Researcher: The target is large ribosomal subunit protein bL27: MKLYGGQAAIAGNIIVRQRGTKFWPGEGVGMGKDHTIFATTDGAVKFHKGLKNRTFISVLPVAEAAE

The starting binder is a nanobody: EVQLVESGGGLVQPGGSLTLSCAASGFTFSIYSMAWYRQAPGKKRELVAGINIYGDPNYMDSVKGRFTISRDNAKNSVYLQMNSLRAEDTAVYYCATLIIDDDTLERVWGQGTLVTVSS

Co-folded model of the target and the binder:
């Protein structure tokens, strides 16, 4: 299964189900007791490397088309 | 052109059931998360349920165990099965998605379908 960078997430959405901490929560995401990573806000899903070469998942706001 | 069209709303008695449908067009449905929101008169629009591209649902606490969100990628449709309806579920229900296009987030809503729960 390929993980999608740039995918949109709606607050509450599950992003990854995992048994351990293969992925770590970044900005705009939370992690449940079962290590499930879920969006806490609307935005774009970003995968990025951080401390100790860990892969983090963030949900970042992007400019909305409107006004 | 991206469109979401809700249907299935109506008048129902407390304890009753209703199924909402949302037909999507103009985008690749299978790679976008979908959600149902609702807005009661004089209240803020609130997230009711969401579903990711793998079919994993999430629900607001007040509807857990009563509502079920599902999707059918072959029909470009998302559904909300509502059981054990109560008066406080009365609202206009909206289907929604978030579309990313070249680093721009576009929120797309349907026009809504009215659900009235009244004895």
């Amino acid at each position: 299964m390929k993980l999608y960078g740039g995918q949109a997430a709606i607050a509450g959405n599950i992003i990854v189900r995992q048994r351990g901490t293969k992925f770590w929560p970044g900005e705009g995401v939370g992690m449940g007791k079962d290590h499930t990573i879920f969006a806490t806000t609307d935005g774009a899903v970003k995968f990025h490397k951080g401390l100790k070469n860990r892969t983090f998942i963030s949900v970042l706001p992007v400019a909305e088309a409107a006004e | 052109e991206v469109q979401l069209v809700e249907s299935g709303g109506g008048l129902v008695q407390p304890g009753g059931s209703l199924t909402l449908s949302c037909a999507a067009s103009g985008f690749t449905f299978s790679i976008y998360s979908m959600a149902w929101y609702r807005q009661a008169p004089g209240k803020k629009r609130e997230l009711v349920a969401g579903i990711n591209i793998y079919g994993d649902p999430n629900y607001m606490d007040s509807v857990k165990g009563r509502f079920t969100i599902s999707r059918d990628n072959a029909k470009n449709s998302v559904y909300l099965q509502m059981n054990s309806l109560r008066a406080e579920d009365t609202a206009v229900y909206y289907c929604a998605t978030l579309i990313i296009d070249d680093d721009t987030l576009e929120r797309v809503w349907g026009q809504g379908t009215l659900v009235t729960v009244s004895s």

How does it sit?

Modeller: The structures and outcomes here are computed predictions, and real binding may differ. Numbering runs sequentially along each chain. In CDR1, Ser33 hydrogen-bonds to target Asn13, and Ala35 rests on target Ile10. In CDR2, Asn52 and Asn58 hydrogen-bond to the target's Ile14 backbone and Asn13 respectively, Tyr54 meets target Met1, and Asp56 forms a salt bridge with target Arg17. CDR3 sets Leu98 and Ile100 against target Ile10 and Ala8, among others. Its Leu105 pairs backbone to backbone with target Ala63 and Ala65, while Arg107 bridges to target Asp42 and Glu64.

Researcher: After the first step, S33P/T104V, how well does it bind?

Modeller: Better, the prediction suggests. Pro33 trades the hydrogen bond for contact with target Ala8 and Ile10, and Val104 settles on target Ala65, which threonine only grazed. Both plausibly suit these nonpolar surfaces. This becomes the template, the design that further swaps build on.

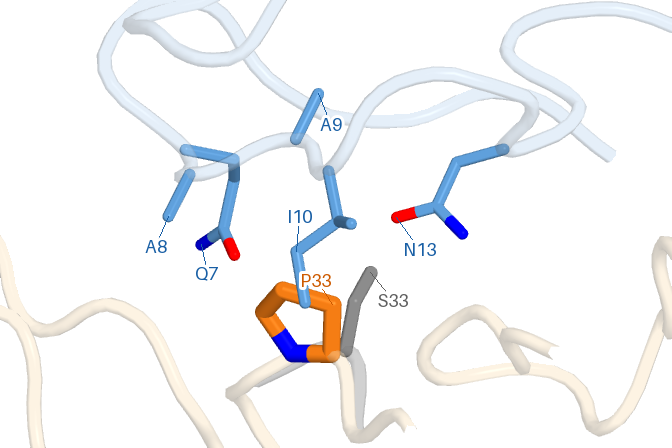
S33P beside target Ala8, Ile10 and Asn13, with the old side chain gray, the new one orange and target residues blue. Here and below, any dashes link polar atoms that lie close in one sampled model; only those that persist from model to model count as bonds in the text.

Researcher: Would you expect P33S/D56N to stabilise or destabilise the complex?

Modeller: I expect it to be greatly destabilised. No reliable pose emerges, so I can only infer a cost from removing proline's packing and the charge facing target Arg17.

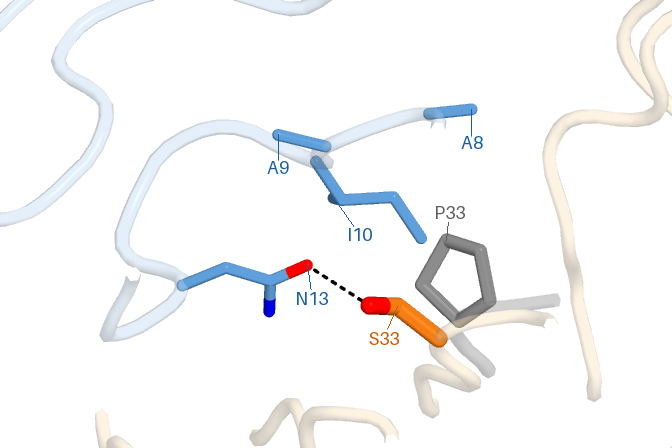
P33S beside target Ala8, Ile10 and Asn13.

Researcher: What is the effect of I51T/D56E/L105S on binding?

Modeller: Positive, as modelled. Ser105 keeps the backbone pairing, and its hydroxyl adds hydrogen bonds to the backbone of target Val62 and Ala63. The longer Glu56 retains the salt bridge and reaches target Met1. Thr51, like isoleucine, only brushes target Asn13. The credit cannot be divided here, and all three swaps enter the template.

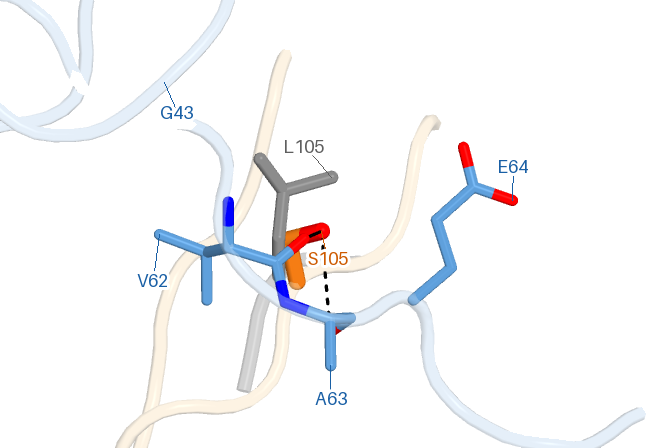
L105S beside target Val62, Ala63 and Glu64.

Researcher: Is N58Y/S105W favourable or unfavourable for binding?

Modeller: It is predicted to be very unfavourable, with no dependable pose. Large aromatics replace the small side chains that hydrogen-bond to target Asn13, Val62 and Ala63, and they may not fit.

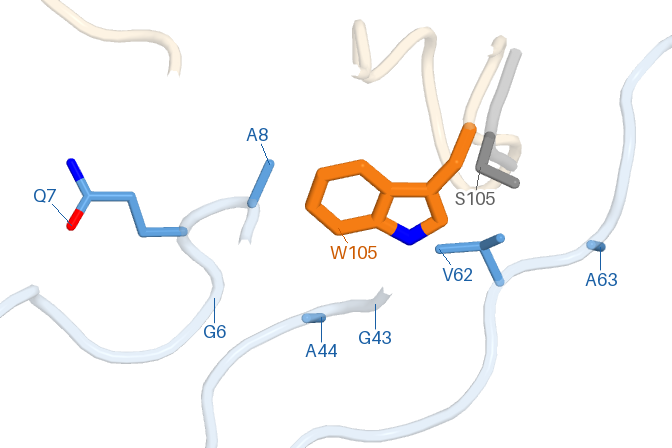
S105W beside target Ala8, Val62 and Ala63.

Researcher: I'm deciding whether to order I31A/I53A/E106R. Does it bind better or worse than the template?

Modeller: Better, by prediction, and it becomes the template. Ala31 still skims target Gln7, Ala53 gives up isoleucine's packing on target Leu3 and Gln7, and Arg106 just reaches target Glu67. Binder Asn52 now lies against target Leu3 and Asn13. Reversing the charge near the target's acidic tail might help, but the contacts offer no clear explanation.

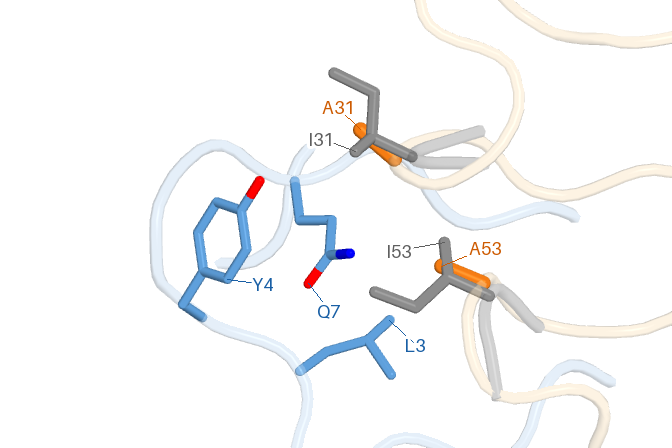
I53A and I31A beside target Leu3, Tyr4 and Gln7.

Researcher: Is the P33S/V104I/S105L version a better binder than the template?

Modeller: No, it is predicted to be far poorer. Ser33 regains the bond to target Asn13 but leaves target Ala8 and Ala9, and Leu105 has no hydroxyl for the target's Val62 backbone. Ile104 still meets target Ala65, so the other swaps look likelier causes.

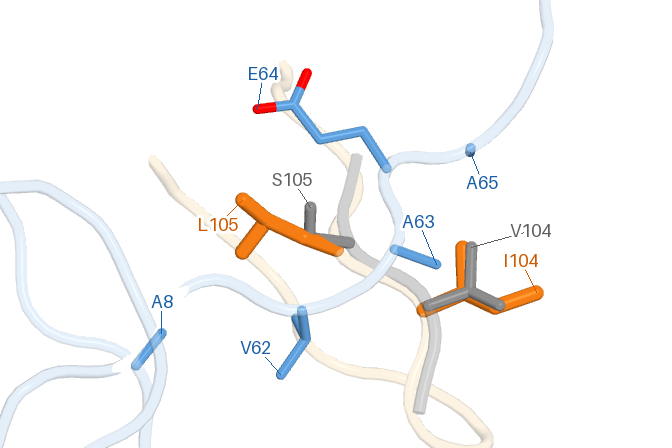
S105L and V104I beside target Val62, Glu64 and Ala65.

Researcher: After P33S/T51I/S105L, how well does it bind?

Modeller: Much less well, in the model. Ser33 again loses target Ala8 and Ala9, while Leu105 hardly engages the target and loses even the backbone pairing. Binder position 51 stays marginal.

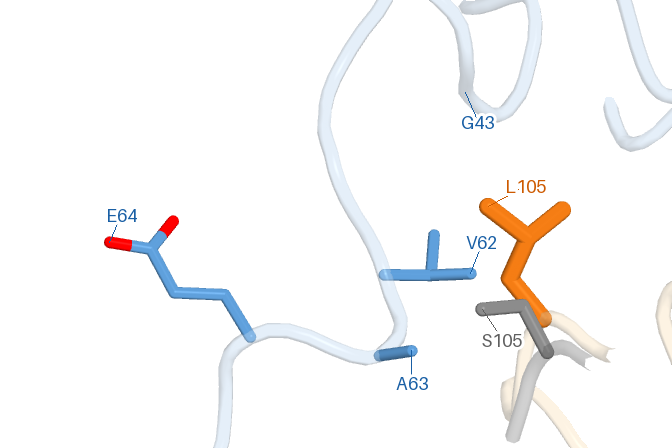
S105L beside target Gly43, Val62 and Ala63.

Researcher: Would you expect Y54D/I100V/S105L to stabilise or destabilise the complex?

Modeller: Strong destabilisation is expected. Asp54 loses the tyrosine's contact with target Leu3, the shorter Val100 no longer reaches target Ala44 or Val62, and Leu105 forfeits serine's side-chain hydrogen bond. Thinner nonpolar packing probably contributes.

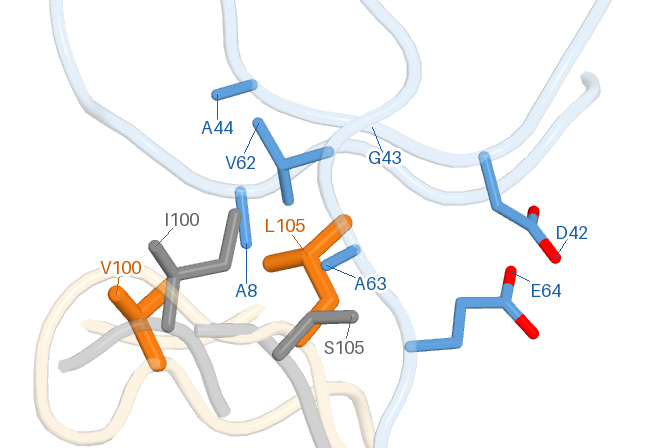
S105L and I100V beside target Ala8, Ala44 and Val62.

Researcher: Briefly, what is the effect of Y54L/I100R/V104I on binding?

Modeller: Sharply negative, as computed. Leu54 keeps target Met1 and Leu3 and adds Lys2, so the trouble seems to lie in CDR3. Arg100 loses target Val62, Ile104 has no lasting contact, and binder Ser105 loses its bonds to target Val62 and Ala65. A long, charged residue in a nonpolar spot may displace the loop.

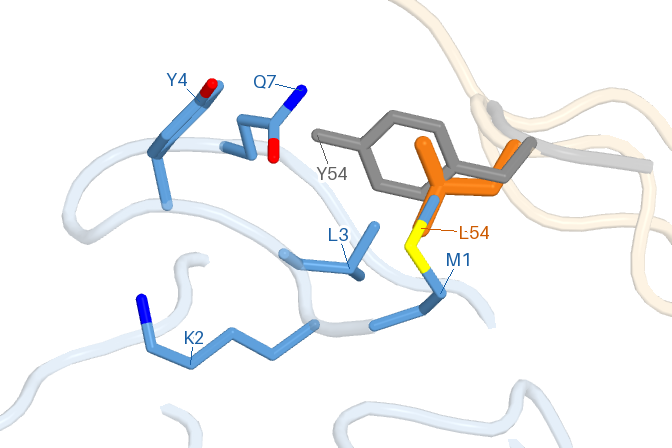
Y54L beside target Met1, Lys2 and Leu3.

Researcher: Is T51I/E56D/S105L favourable or unfavourable?

Modeller: Unfavourable for predicted binding. Asp56 holds target Ile14 and Arg17 as glutamate does, and Ile51 remains peripheral. Leu105 adds contact with target Glu64 but drops the hydrogen bond to target Val62, the most visible loss.

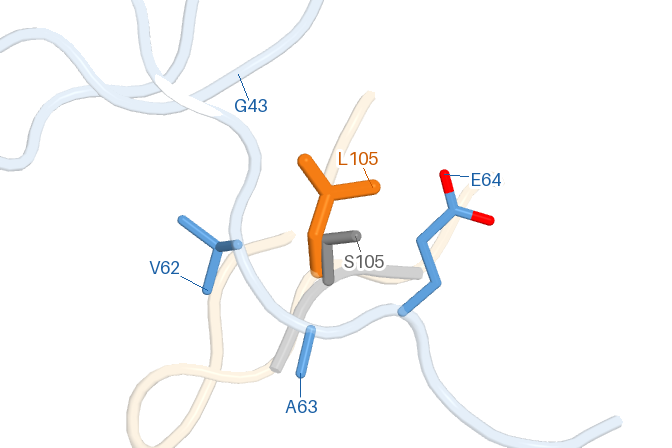
S105L beside target Val62, Ala63 and Glu64.

Researcher: If I order G50E/I100M/V104W, should it bind better or worse than the template?

Modeller: Far worse, according to the prediction, which cannot place it reliably. Glu50 adds bulk and charge near target Asn13, Met100 replaces a branched side chain against target Ala8, and Trp104 is much larger than the valine on target Ala65. Any could disturb the fit.

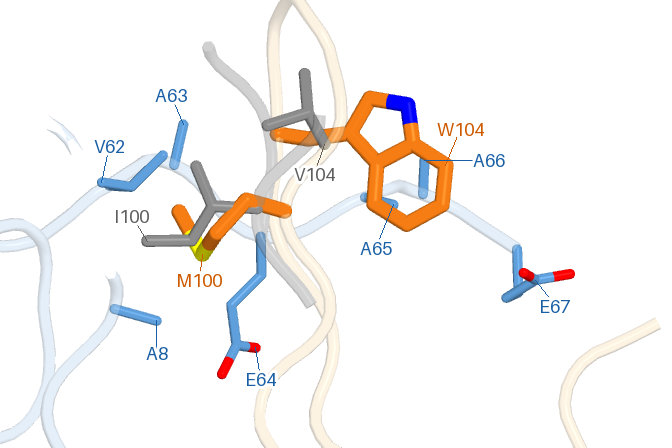
I100M and V104W, laid onto the earlier design's pose, beside target Ala8, Val62 and Ala65.

Researcher: Is T51V/I100P/S105T a better binder than the template?

Modeller: No, its modelled binding is much poorer and its pose uncertain. Pro100 removes isoleucine's reach and constrains the backbone, which may distort CDR3. Thr105 keeps a hydroxyl but adds a branch, whose effect cannot be separated from the other swaps.

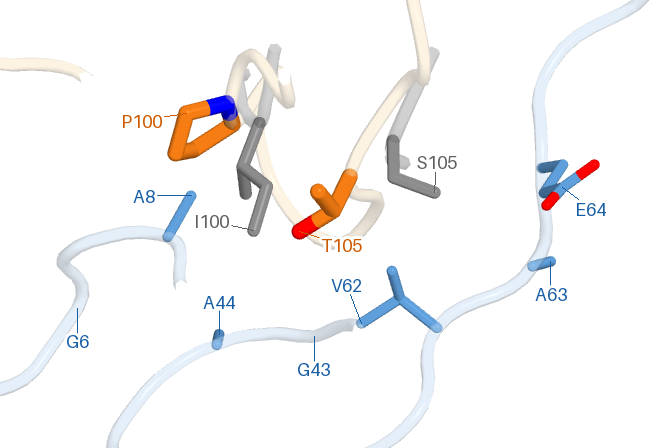
S105T and I100P beside target Ala8, Ala44 and Val62.

Researcher: After N52S/L98D/R107K, how well does it bind?

Modeller: It is expected to bind far less well, and no convincing pose appears. Asp98 would put a negative charge beside target Asp42, suggesting repulsion. Lys107 may bridge to that aspartate less well than arginine, and Ser52 may fall short of the target's Ile14 backbone.

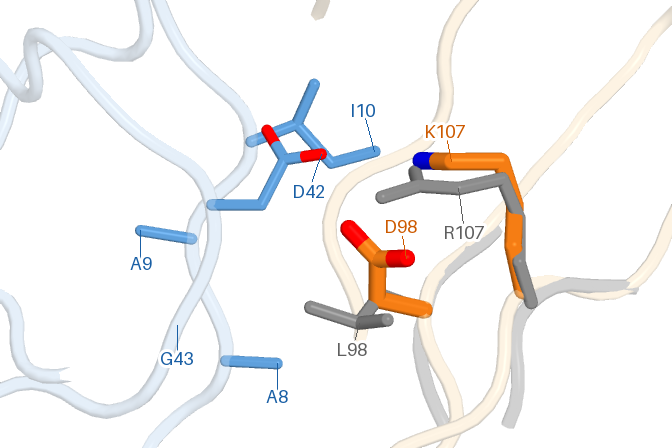
L98D and R107K, laid onto the earlier design's pose, beside target Ile10 and Asp42.

Researcher: Would you expect P33S/T51I/E56D to stabilise or destabilise the complex?

Modeller: I expect it to be heavily destabilised. Binder positions 51 and 56 keep their contacts, whereas Ser33 exchanges all its packing on target Ala8, Ala9 and Ile10 for a bond to Asn13. That looks like a poor trade.

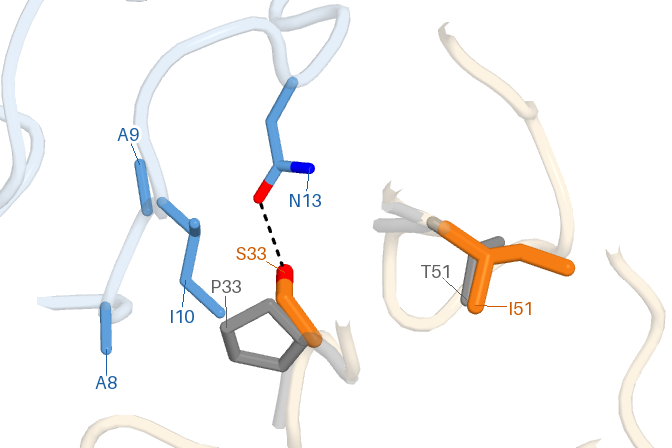
P33S and T51I beside target Ala8, Ile10 and Asn13.

Researcher: In short, what does P33S/E56N/S105A do to binding?

Modeller: The predicted effect is strongly negative. Ser33 loses proline's packing, neutral Asn56 cannot form the salt bridge with target Arg17, and Ala105 touches target Val62 without any of serine's hydrogen bonds. Each loop gives something up.

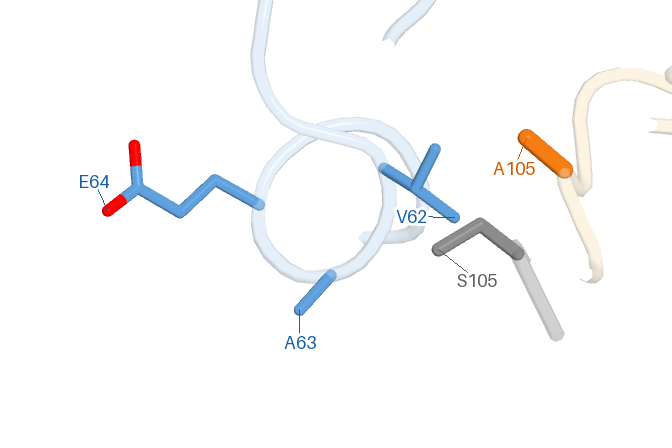
S105A beside target Val62, Ala63 and Glu64.

Researcher: Is T51I/S105L favourable or unfavourable?

Modeller: Unfavourable, as modelled. The hydrogen bond to target Val62 goes, and a renewed salt bridge from binder Arg107 to target Glu64 apparently cannot compensate. The earlier step combining these swaps with P33S falls much further, which points to Pro33 mattering in its own right.

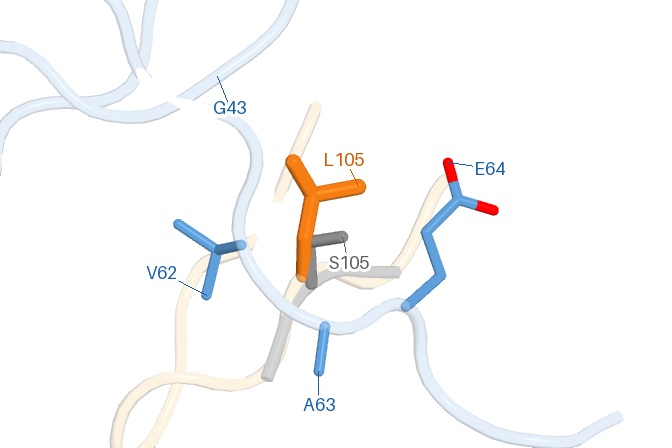
S105L beside target Gly43, Val62 and Glu64.

Researcher: I'm considering ordering T51D/I100L. Does it bind better or worse than the template?

Modeller: Much worse, by prediction, with no trustworthy pose. Leu100 branches differently and may fit poorly among target Ala8, Ala44 and Val62, or Asp51 may unsettle CDR2 with its charge. The cause is unresolved.

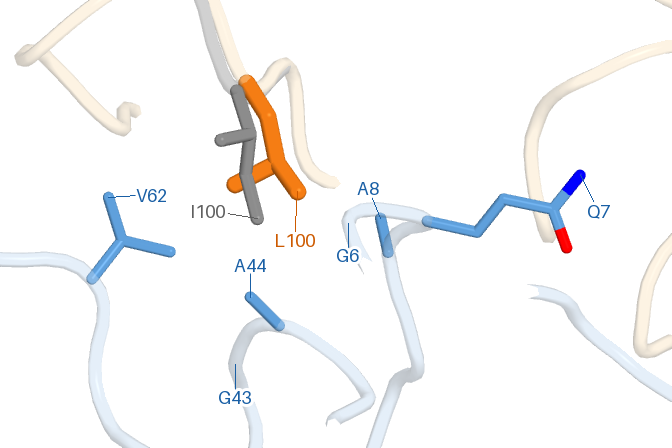
I100L beside target Ala8, Ala44 and Val62.

Researcher: Which design is best overall?

Modeller: The template carrying I31A/S33P/I51T/I53A/D56E/T104V/L105S/E106R. It is predicted to bind far better than the start, with moderate confidence in its interface. Its sequence is: EVQLVESGGGLVQPGGSLTLSCAASGFTFSAYPMAWYRQAPGKKRELVAGTNAYGEPNYMDSVKGRFTISRDNAKNSVYLQMNSLRAEDTAVYYCATLIIDDDVSRRVWGQGTLVTVSS

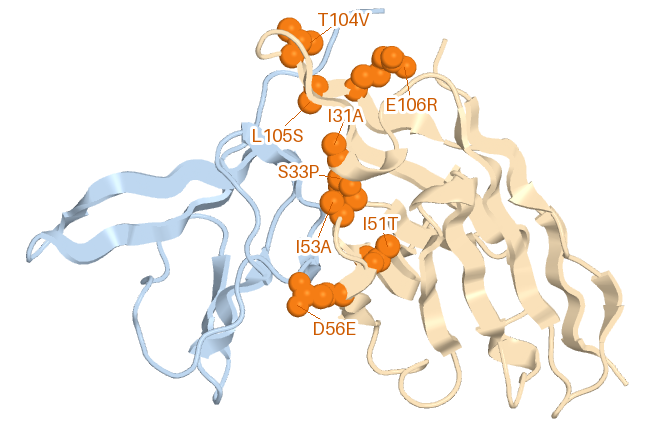
The whole final complex, target pale blue and binder pale orange, with side chains that differ from the start as orange spheres.

Researcher: What does this target want from a binder?

Modeller: The predictions favour compact nonpolar side chains on its nonpolar patches: Pro33 on target Ala8 to Ile10, Ile100 among target Ala8, Ala44 and Val62, and Val104 on target Ala65. They also favour a small hydrogen-bond donor, Ser105, alongside the target's backbone, though its benefit is not separated from that of Thr51.

Around these, the favoured design keeps Tyr54 on target Met1 and Leu3, Asn52 and Asn58 bonding to target Ile14 and Asn13, an acidic residue at 56 facing target Arg17, and Leu98 and Arg107 at target Asp42.

The clearest thing to avoid is serine at binder position 33. The predictions also disfavour replacing Ile100, adding bulk at 58, 104 or 105, neutralising 56 and putting an acid at 98, although those warnings all come from combined swaps.